How does an antibody grip a surface where acidic side chains, exposed backbone and hydrophobic patches lie side by side? This site on a DUF1653 domain-containing protein from Robinsoniella poses that problem: nonpolar groups gain from burial, while polar groups need partners to replace the water they lose.

Target: MRGLLSREIEQYGFICHCTEKDEMYYLTTGKTTTLYIIGSAEPHDEYEDEEEFYYTFFKEKRWQENAEIETYADHLDLLQMAERVHKYMANRARYVTTLKNMELRKQQKERMRYDK

Starting antibody Fv: VH: DVQLQESGPSLVKPSQTLSLTCSVTGDSSTRSYRSWIRKFPGNRLEYMGYVLNKENTYYNPSLKSRISITRDTSKNQYYLDLNSVTTEDTATYYCANRDLEYWGQGTLVTVSA VL: DIVLTQSPATLSVTPGNSVSLSCRASQSVRPFFHWYQQKSHESPRLLIKYIMVLMSGIPSRFRGRGRGTRFRLSINSVETEDFGMYFCQQSEELPYTFGGGTKLEIK

Folding the sequences together gives this model.
């Protein structure tokens, strides 16, 4: 089932586990790293017509049986969260390109050593 | 797979020190936190604290003057010492990882005269 | 310390019916809120981390929801293996604290 945020972020490969009232998205970006976006209305035992829906965006990085959590955003509405995810993904794409360039230079340097 | 197993005496007299061992298999990581948790009769759970090393430990303030959590890296074992116990310390004691994602089987310790 | 208050203390249910368990925190703990199951003679088992993230191997009939200070665990179409104790837990700050538990028992 697609959530309210799905249209904005599905291009990035997030998997949606979503219902009418609850949205959870995740994206595995490496062997040890998972991005989470959780969105839920506050459950109300007393006031069922007063729902506020907010998102939290965070990363879980698992190291040596432990999880390290980095929170990127909390208490954002739909539009704010979409913008925050787009910004994150743009920065991540730039970072990945940088790492690829560094690895290619290492490989080129090693070839030049052996071609001598 | 990491496996945790608690061991130690099942009966301790009041005023003595309760001493338990958590033995770890399936992981030899040097940056492994170990937590101790206890469950009282009546289903109340209490987080006791954790250890990574001598400089990185945490003790629940409710137990601070009585608790010590240590490790022996060469044996891959973690130890809980709780001093001056009373019958109120009767509980099932568990070791777990820092984030309480996996737990040992637990060991019941009864404090009785 | 952050106090977690679970309700009800006991739920009696016929298998096949659905239930919902509540937990309220004395202050905000989002997203550092988790649910555990403990069956008779077993250790606690992490069911749901970060409010709604199901752990591997946990059936999809379990669902977590909530934010801030109010949280619920839902079990759709309870099965016989689901009976036991359920605890909420916060990891926002030390000491980590647990709710008093909800016993889910056969009606």
């Amino acid at each position: 089932m697609r959530g309210l945020l799905s249209r904005e972020i599905e291009q990035y490969g997030f998997i949606c586990h979503c219902t009418e009232k609850d949205e959870m998205y995740y994206l595995t970006t490496g062997k040890t790293t998972t991005l989470y976006i959780i969105g839920s209305a506050e459950p109300h035992d007393e006031y069922e017509d007063e729902e506020e829906f907010y998102y939290t965006f965070f990363k879980e990085k698992r190291w040596q049986e432990n999880a390290e959590i980095e929170t990127y955003a909390d208490h954002l509405d739909l539009l704010q969260m979409a913008e925050r995810v787009h910004k994150y993904m743009a920065n991540r794409a730039r970072y990945v390109t940088t790492l690829k360039n560094m690895e290619l230079r290492k490989q080129q340097k090693e070839r030049m050593r052996y071609d001598k | 797979d990491v496996q945790l197993q608690e061991s130690g005496p099942s009966l301790v007299k009041p005023s003595q020190t309760l001493s338990l061992t958590c033995s770890v298999t399936g992981d030899s990581s040097t940056r492994s936190y170990r937590s101790w948790i206890r469950k009282f009769p009546g289903n109340r759970l209490e987080y006791m604290g954790y250890v990574l090393n001598k400089e990185n430990t945490y003790y629940n303030p409710s137990l601070k003057s009585r608790i010590s959590i240590t490790r022996d890296t060469s044996k891959n074992q973690y130890y809980l010492d709780l001093n001056s116990v009373t019958t109120e310390d009767t509980a099932t004691y568990y070791c777990a990882n820092r984030d309480l994602e996996y737990w040992g089987q637990g060991t019941l310790v009864t404090v009785s005269a | 310390d952050i106090v977690l208050t679970q309700s009800p203390a006991t739920l009696s249910v016929t298998p096949g019916n659905s239930v919902s368990l509540s937990c309220r925190a004395s202050q905000s703990v989002r997203p550092f809120f988790h649910w555990y199951q403990q069956k008779s003679h077993e250790s606690p088992r992490l069911l749901i981390k970060y409010i709604m993230v199901l752990m591997s191997g946990i059936p999809s009939r379990f669902r977590g929801r909530g934010r801030g200070t109010r949280f619920r665990l839902s079990i759709n179409s309870v099965e016989t293996e689901d009976f036991g104790m359920y605890f909420c837990q916060q990891s926002e700050e030390l000491p980590y604290t647990f709710g008093g538990g909800t016993k889910l028992e056969i009606k």

All structures and outcomes here are computed predictions, untested by experiment. Numbering is sequential along each chain. Binder residues carry VH or VL; the others belong to the target. The baseline is the best design so far.

## Design 1

Q: VH Asp99 hydrogen-bonds to the backbone of target Ala67. What does VH D99R do?

A: It ranks far lower, and no reliable binding pose emerges. Reversed charge or extra bulk probably disrupts the backbone contact.

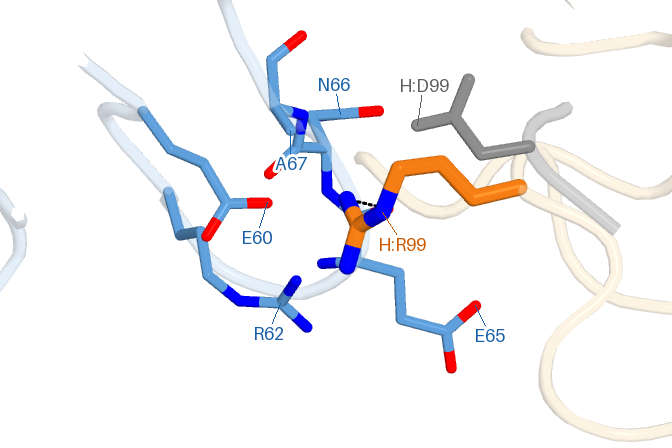
VH D99R near Glu60, Arg62 and Ala67, with the old side chain gray, the new one orange and target residues blue. These views use one predicted model apiece and draw its polar contacts as dashes; only those that persist from model to model count as bonds in the text.

## Design 2

Q: VH Leu52 has no stable target contact, while VH Asp99 bonds to the Ala67 backbone. How does VH L52K+D99E fare?

A: It is computed to be favorable and becomes the baseline. VH Glu99 keeps the bond and also rests against Ala67, while VH Lys52 makes no lasting contact. The longer acid may fit better, though neither mutation is tested alone.

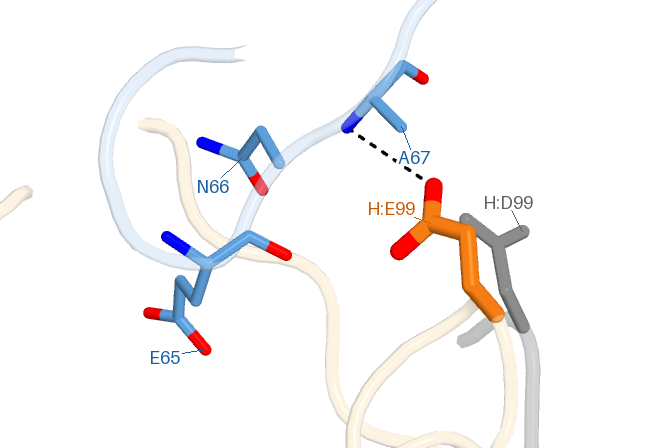
VH D99E beside Glu65, Asn66 and Ala67.

## Design 3

Q: VL Lys49, in the framework, forms a salt bridge with Glu60 but lies near positive Arg62. Does VL K49T help or hurt?

A: It is expected to hurt greatly, and the complex cannot be modelled with confidence. The bridge, which threonine cannot make, likely outweighs any repulsion.

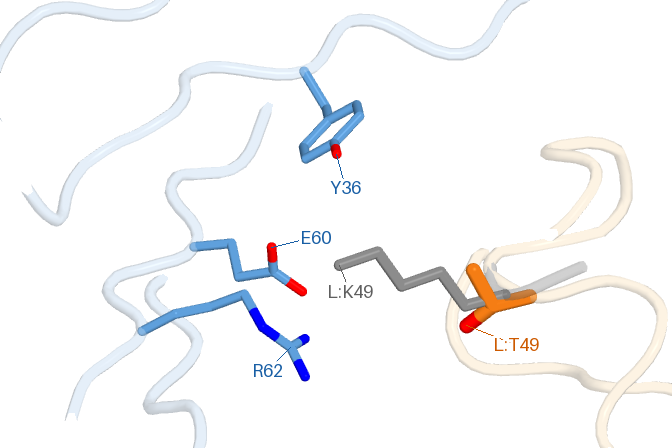
VL K49T with Tyr36, Glu60 and Arg62.

## Design 4

Q: VL Ile51 lies against Ile38. What follows from VL I51L?

A: The ranking hardly moves, so the baseline stays. Leucine also meets Ile38, suggesting that either shape serves. Elsewhere, VH Tyr102 loses a hydrogen bond to Glu65.

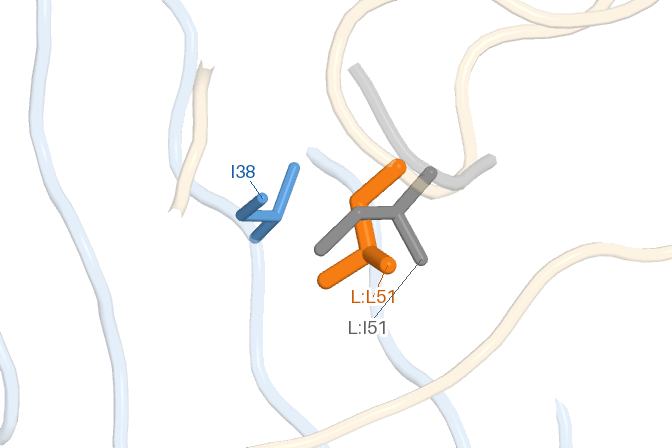
VL I51L next to Ile38.

## Design 5

Q: VH Arg34 makes a salt bridge with Glu65. What is the effect of VH R34Q?

A: It is computed to be strongly unfavorable, leaving no dependable pose. Glutamine is polar but shorter and neutral, so Glu65 probably needs arginine's charge or reach.

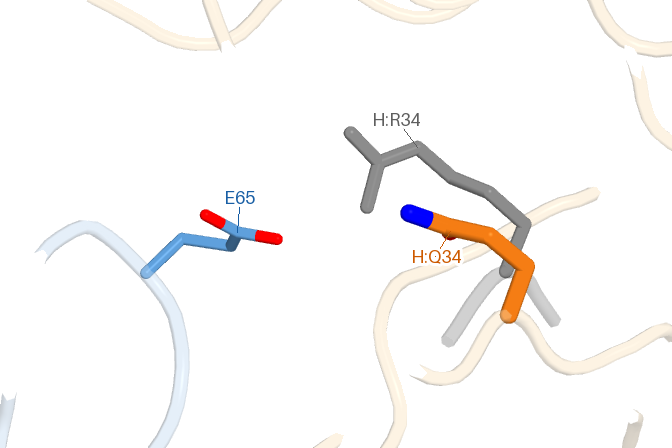
VH R34Q with Glu65.

## Design 6

Q: VH Asp27 sits near the similarly charged Glu65, whose backbone hydrogen-bonds with VH Asn97. Where does VH D27H+N97Y rank?

A: Far lower, with the binder's placement uncertain. Tyrosine may crowd the target backbone, but the histidine's share cannot be separated.

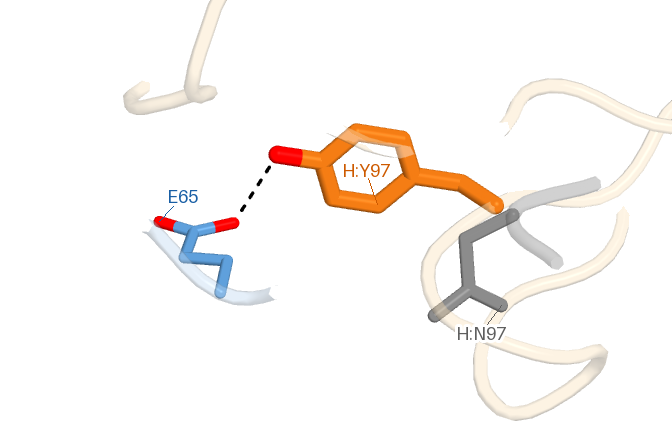
VH N97Y near Glu65.

## Design 7

Q: VH D27E lengthens the acid that sits near Glu65. Does that matter?

A: It is computed to be about neutral and is not kept. The new glutamate only grazes Glu65, which gains contacts with VH Val2 and VH Ser28 but loses packing with VH Ser32. These shifts may offset one another.

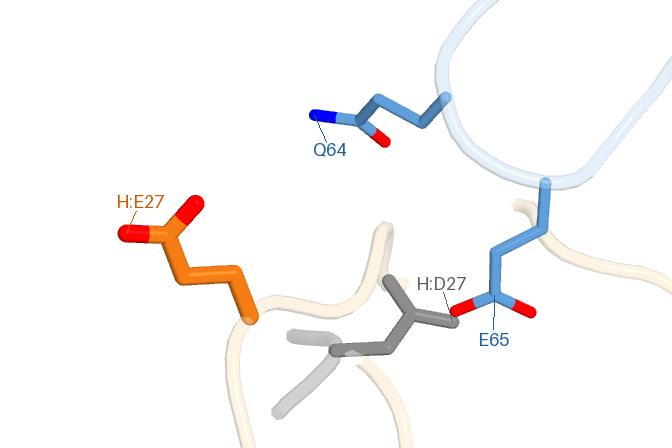
VH D27E alongside Gln64 and Glu65.

## Design 8

Q: VH Ser32 touches and hydrogen-bonds to Glu65. What about VH S32N?

A: It ranks level with the baseline, which stands. Asparagine retains both contacts and adds a hydrogen bond to Asn66, perhaps only repaying the cost of removing water from its amide.

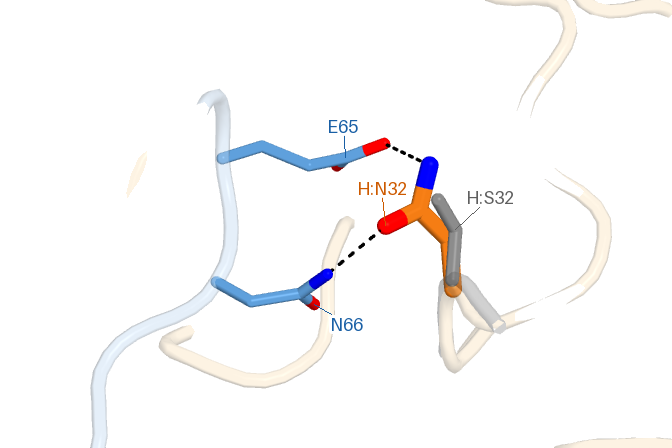
VH S32N with Glu65 and Asn66.

## Design 9

Q: VH Tyr33 brushes Glu65 and Asn66; VH Glu101 forms a salt bridge with Arg62, close to acidic Glu60. How does VH Y33N+E101L compare?

A: It is expected to hurt badly, and yields no trustworthy pose. Leucine cannot pair with Arg62, and losing the aromatic ring may unsettle CDR-H1. Either could be responsible.

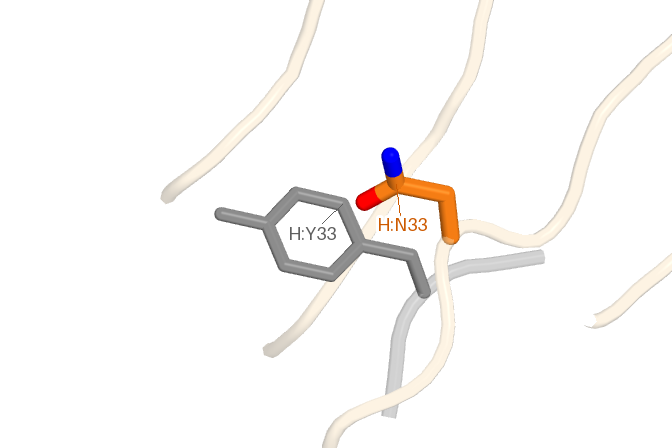
VH Y33N, with no target residue near enough to draw.

## Design 10

Q: VL Met52 contacts Met24 and Ile38, and VL Val53 contacts Met24 and Tyr36. What comes of VL M52L+V53L?

A: Little change is expected, and the pair is not adopted. VL Leu52 now lies against Asp22, Glu23 and Met24, while VL Leu53 keeps valine's partners. This patch seems tolerant of similar hydrophobic side chains.

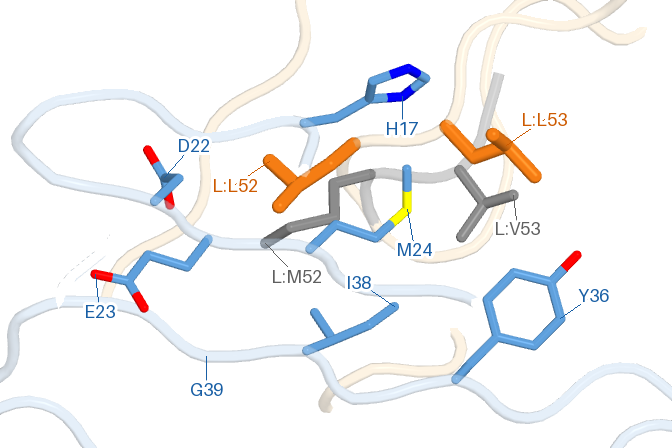
VL M52L+V53L among Asp22, Glu23, Met24, Tyr36 and Ile38.

## Design 11

Q: VH Arg31 just reaches Asn66, and VH Asn97 bonds to the Glu65 backbone. What does VH R31N+N97L do?

A: It ranks far lower, without a credible pose. As in design 6, a larger, less polar residue replaces VH Asn97. That suggests a poor fit there, although both designs carry a second mutation.

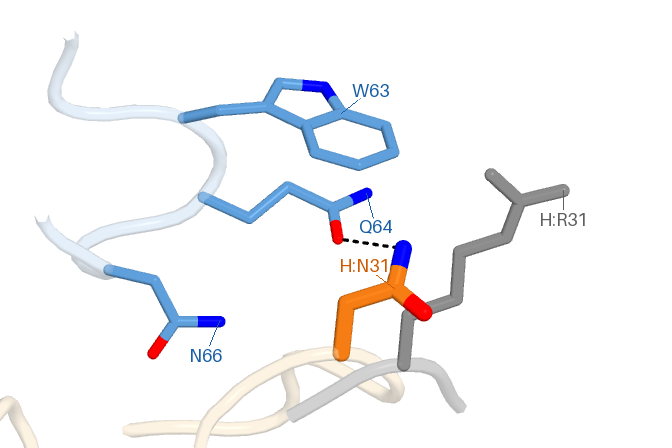
VH R31N near Trp63, Gln64 and Asn66.

## Design 12

Q: VH Arg31 grazes Asn66; VL Arg30 forms a salt bridge with Glu42 and a hydrogen bond with Thr56. How does VH R31Y + VL R30K fare?

A: It is computed to be strongly favorable and becomes the baseline. VL Lys30 trades those partners for contact with Asp74, and VH Tyr31 has no persistent contact. Elsewhere, VH Ser32 gains a bond to Asn66, VL Arg67 meets Ser40, and VH Asp27 no longer holds its charge near Glu65. Reduced repulsion may contribute, but the contacts do not explain so large a gain or show which mutation causes it.

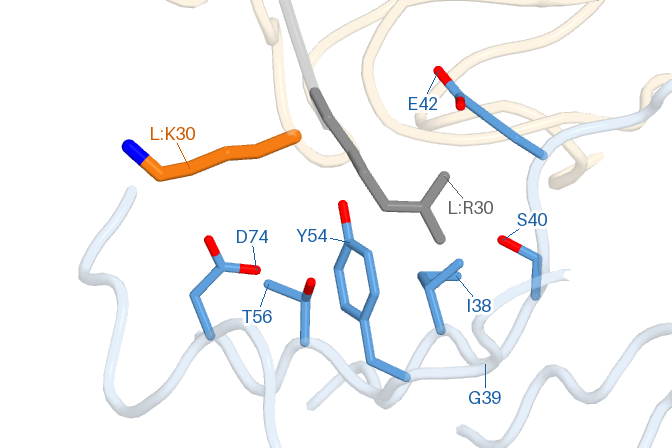
VL R30K with Glu42, Thr56 and Asp74.

## Design 13

Q: VH Arg98 bonds to the Ala67 backbone. VL Tyr50 nestles among Tyr36, Phe58, Glu60 and Ile69, hydrogen-bonding to Glu60. Where does VH R98A + VL Y50I rank?

A: It ranks lower. VH Ala98 loses steady contact, and VL Ile50 reaches only Phe58. Lost hydrogen bonds and aromatic packing probably outweigh the contacts gained elsewhere, with each mutation's share unknown.

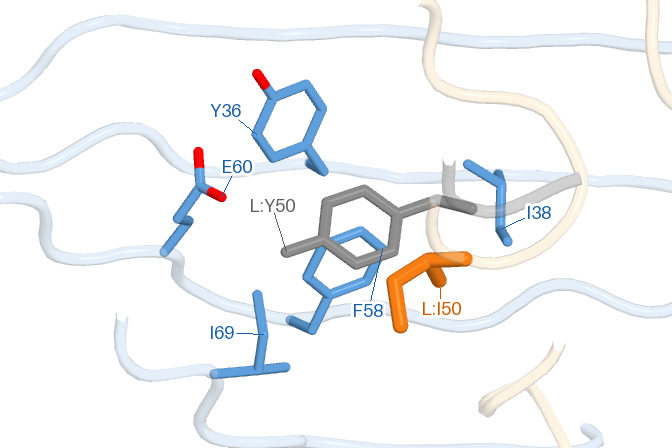
VL Y50I among Tyr36, Phe58, Glu60 and Ile69.

## Design 14

Q: VH Ser32 now hydrogen-bonds to Glu65 and Asn66. Does VH S32A help or hurt?

A: It is expected to help and is carried forward. Alanine rests against Glu65, VH Ser29 and VH Tyr31 meet Gln64, and the VH Tyr31 backbone bonds to Asn66, although VH Asn97 loses its bond to Glu65. A small nonpolar residue may let the loop settle better. Asparagine's extra bond brought no gain, which fits this reading.

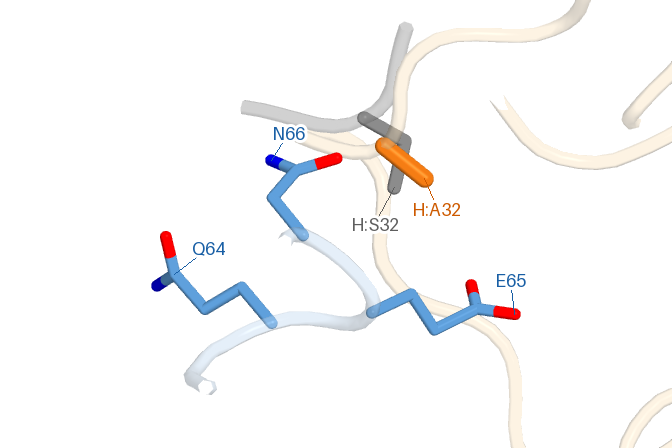
VH S32A beside Gln64, Glu65 and Asn66.

## Design 15

Q: Neither VH Thr57 nor VL Leu54 consistently touches the target. What follows from VH T57I + VL L54P?

A: The rank is essentially unchanged, and the baseline stays. VL Pro54 skims Met24, while VH Ile57 still has no stable partner. Gains and losses elsewhere may cancel.

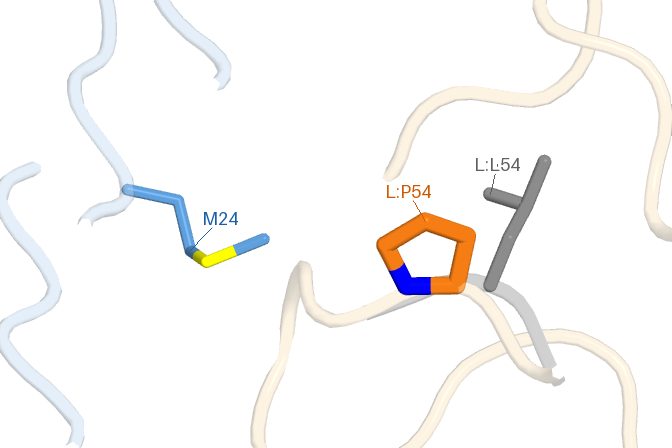
VL L54P near Met24.

## What the target wants

Design 14 is the best overall and ranks far higher than the start. It carries VH R31Y+S32A+L52K+D99E and VL R30K.

Final Fv: VH: DVQLQESGPSLVKPSQTLSLTCSVTGDSSTYAYRSWIRKFPGNRLEYMGYVKNKENTYYNPSLKSRISITRDTSKNQYYLDLNSVTTEDTATYYCANRELEYWGQGTLVTVSA VL: DIVLTQSPATLSVTPGNSVSLSCRASQSVKPFFHWYQQKSHESPRLLIKYIMVLMSGIPSRFRGRGRGTRFRLSINSVETEDFGMYFCQQSEELPYTFGGGTKLEIK

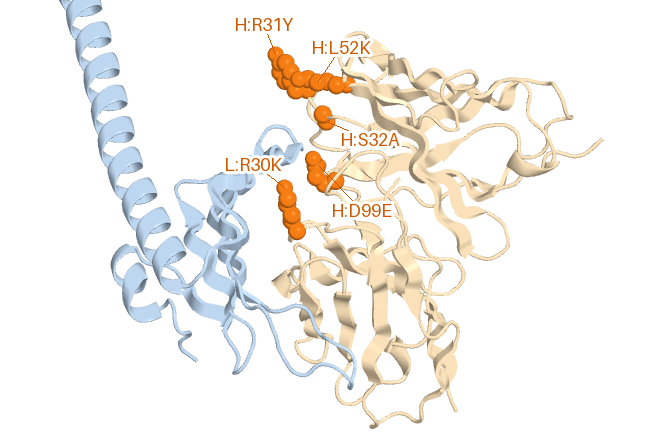
The final complex, with the target pale blue, the binder pale orange and side chains that differ from the start as orange spheres.

The predictions favor matched charges: VH Arg34 at Glu65, VL Lys49 at Glu60 and, less certainly, VH Glu101 at Arg62. Along Gln64 to Ala67, they favor a small alanine at VH 32 and an acid at VH 99. Paired mutations also support glutamate as that acid, tyrosine at VH 31 with lysine at VL 30, and retaining VH Asn97 and VH Arg98.

On the hydrophobic patch, the preferred design keeps VL Tyr50, whose ring covers Phe58 and Ile69 while it bonds to Glu60. VL 51 to 53 accept leucine without gain. Framework arginines in VL add modelled contacts around Asp22 and Glu42, but remain unvaried.

The predictions argue against neutralizing the partners of Glu60 and Glu65, placing arginine at VH 99 and, probably, adding bulk at VH 97. They also suggest that an extra hydrogen bond alone need not improve a design.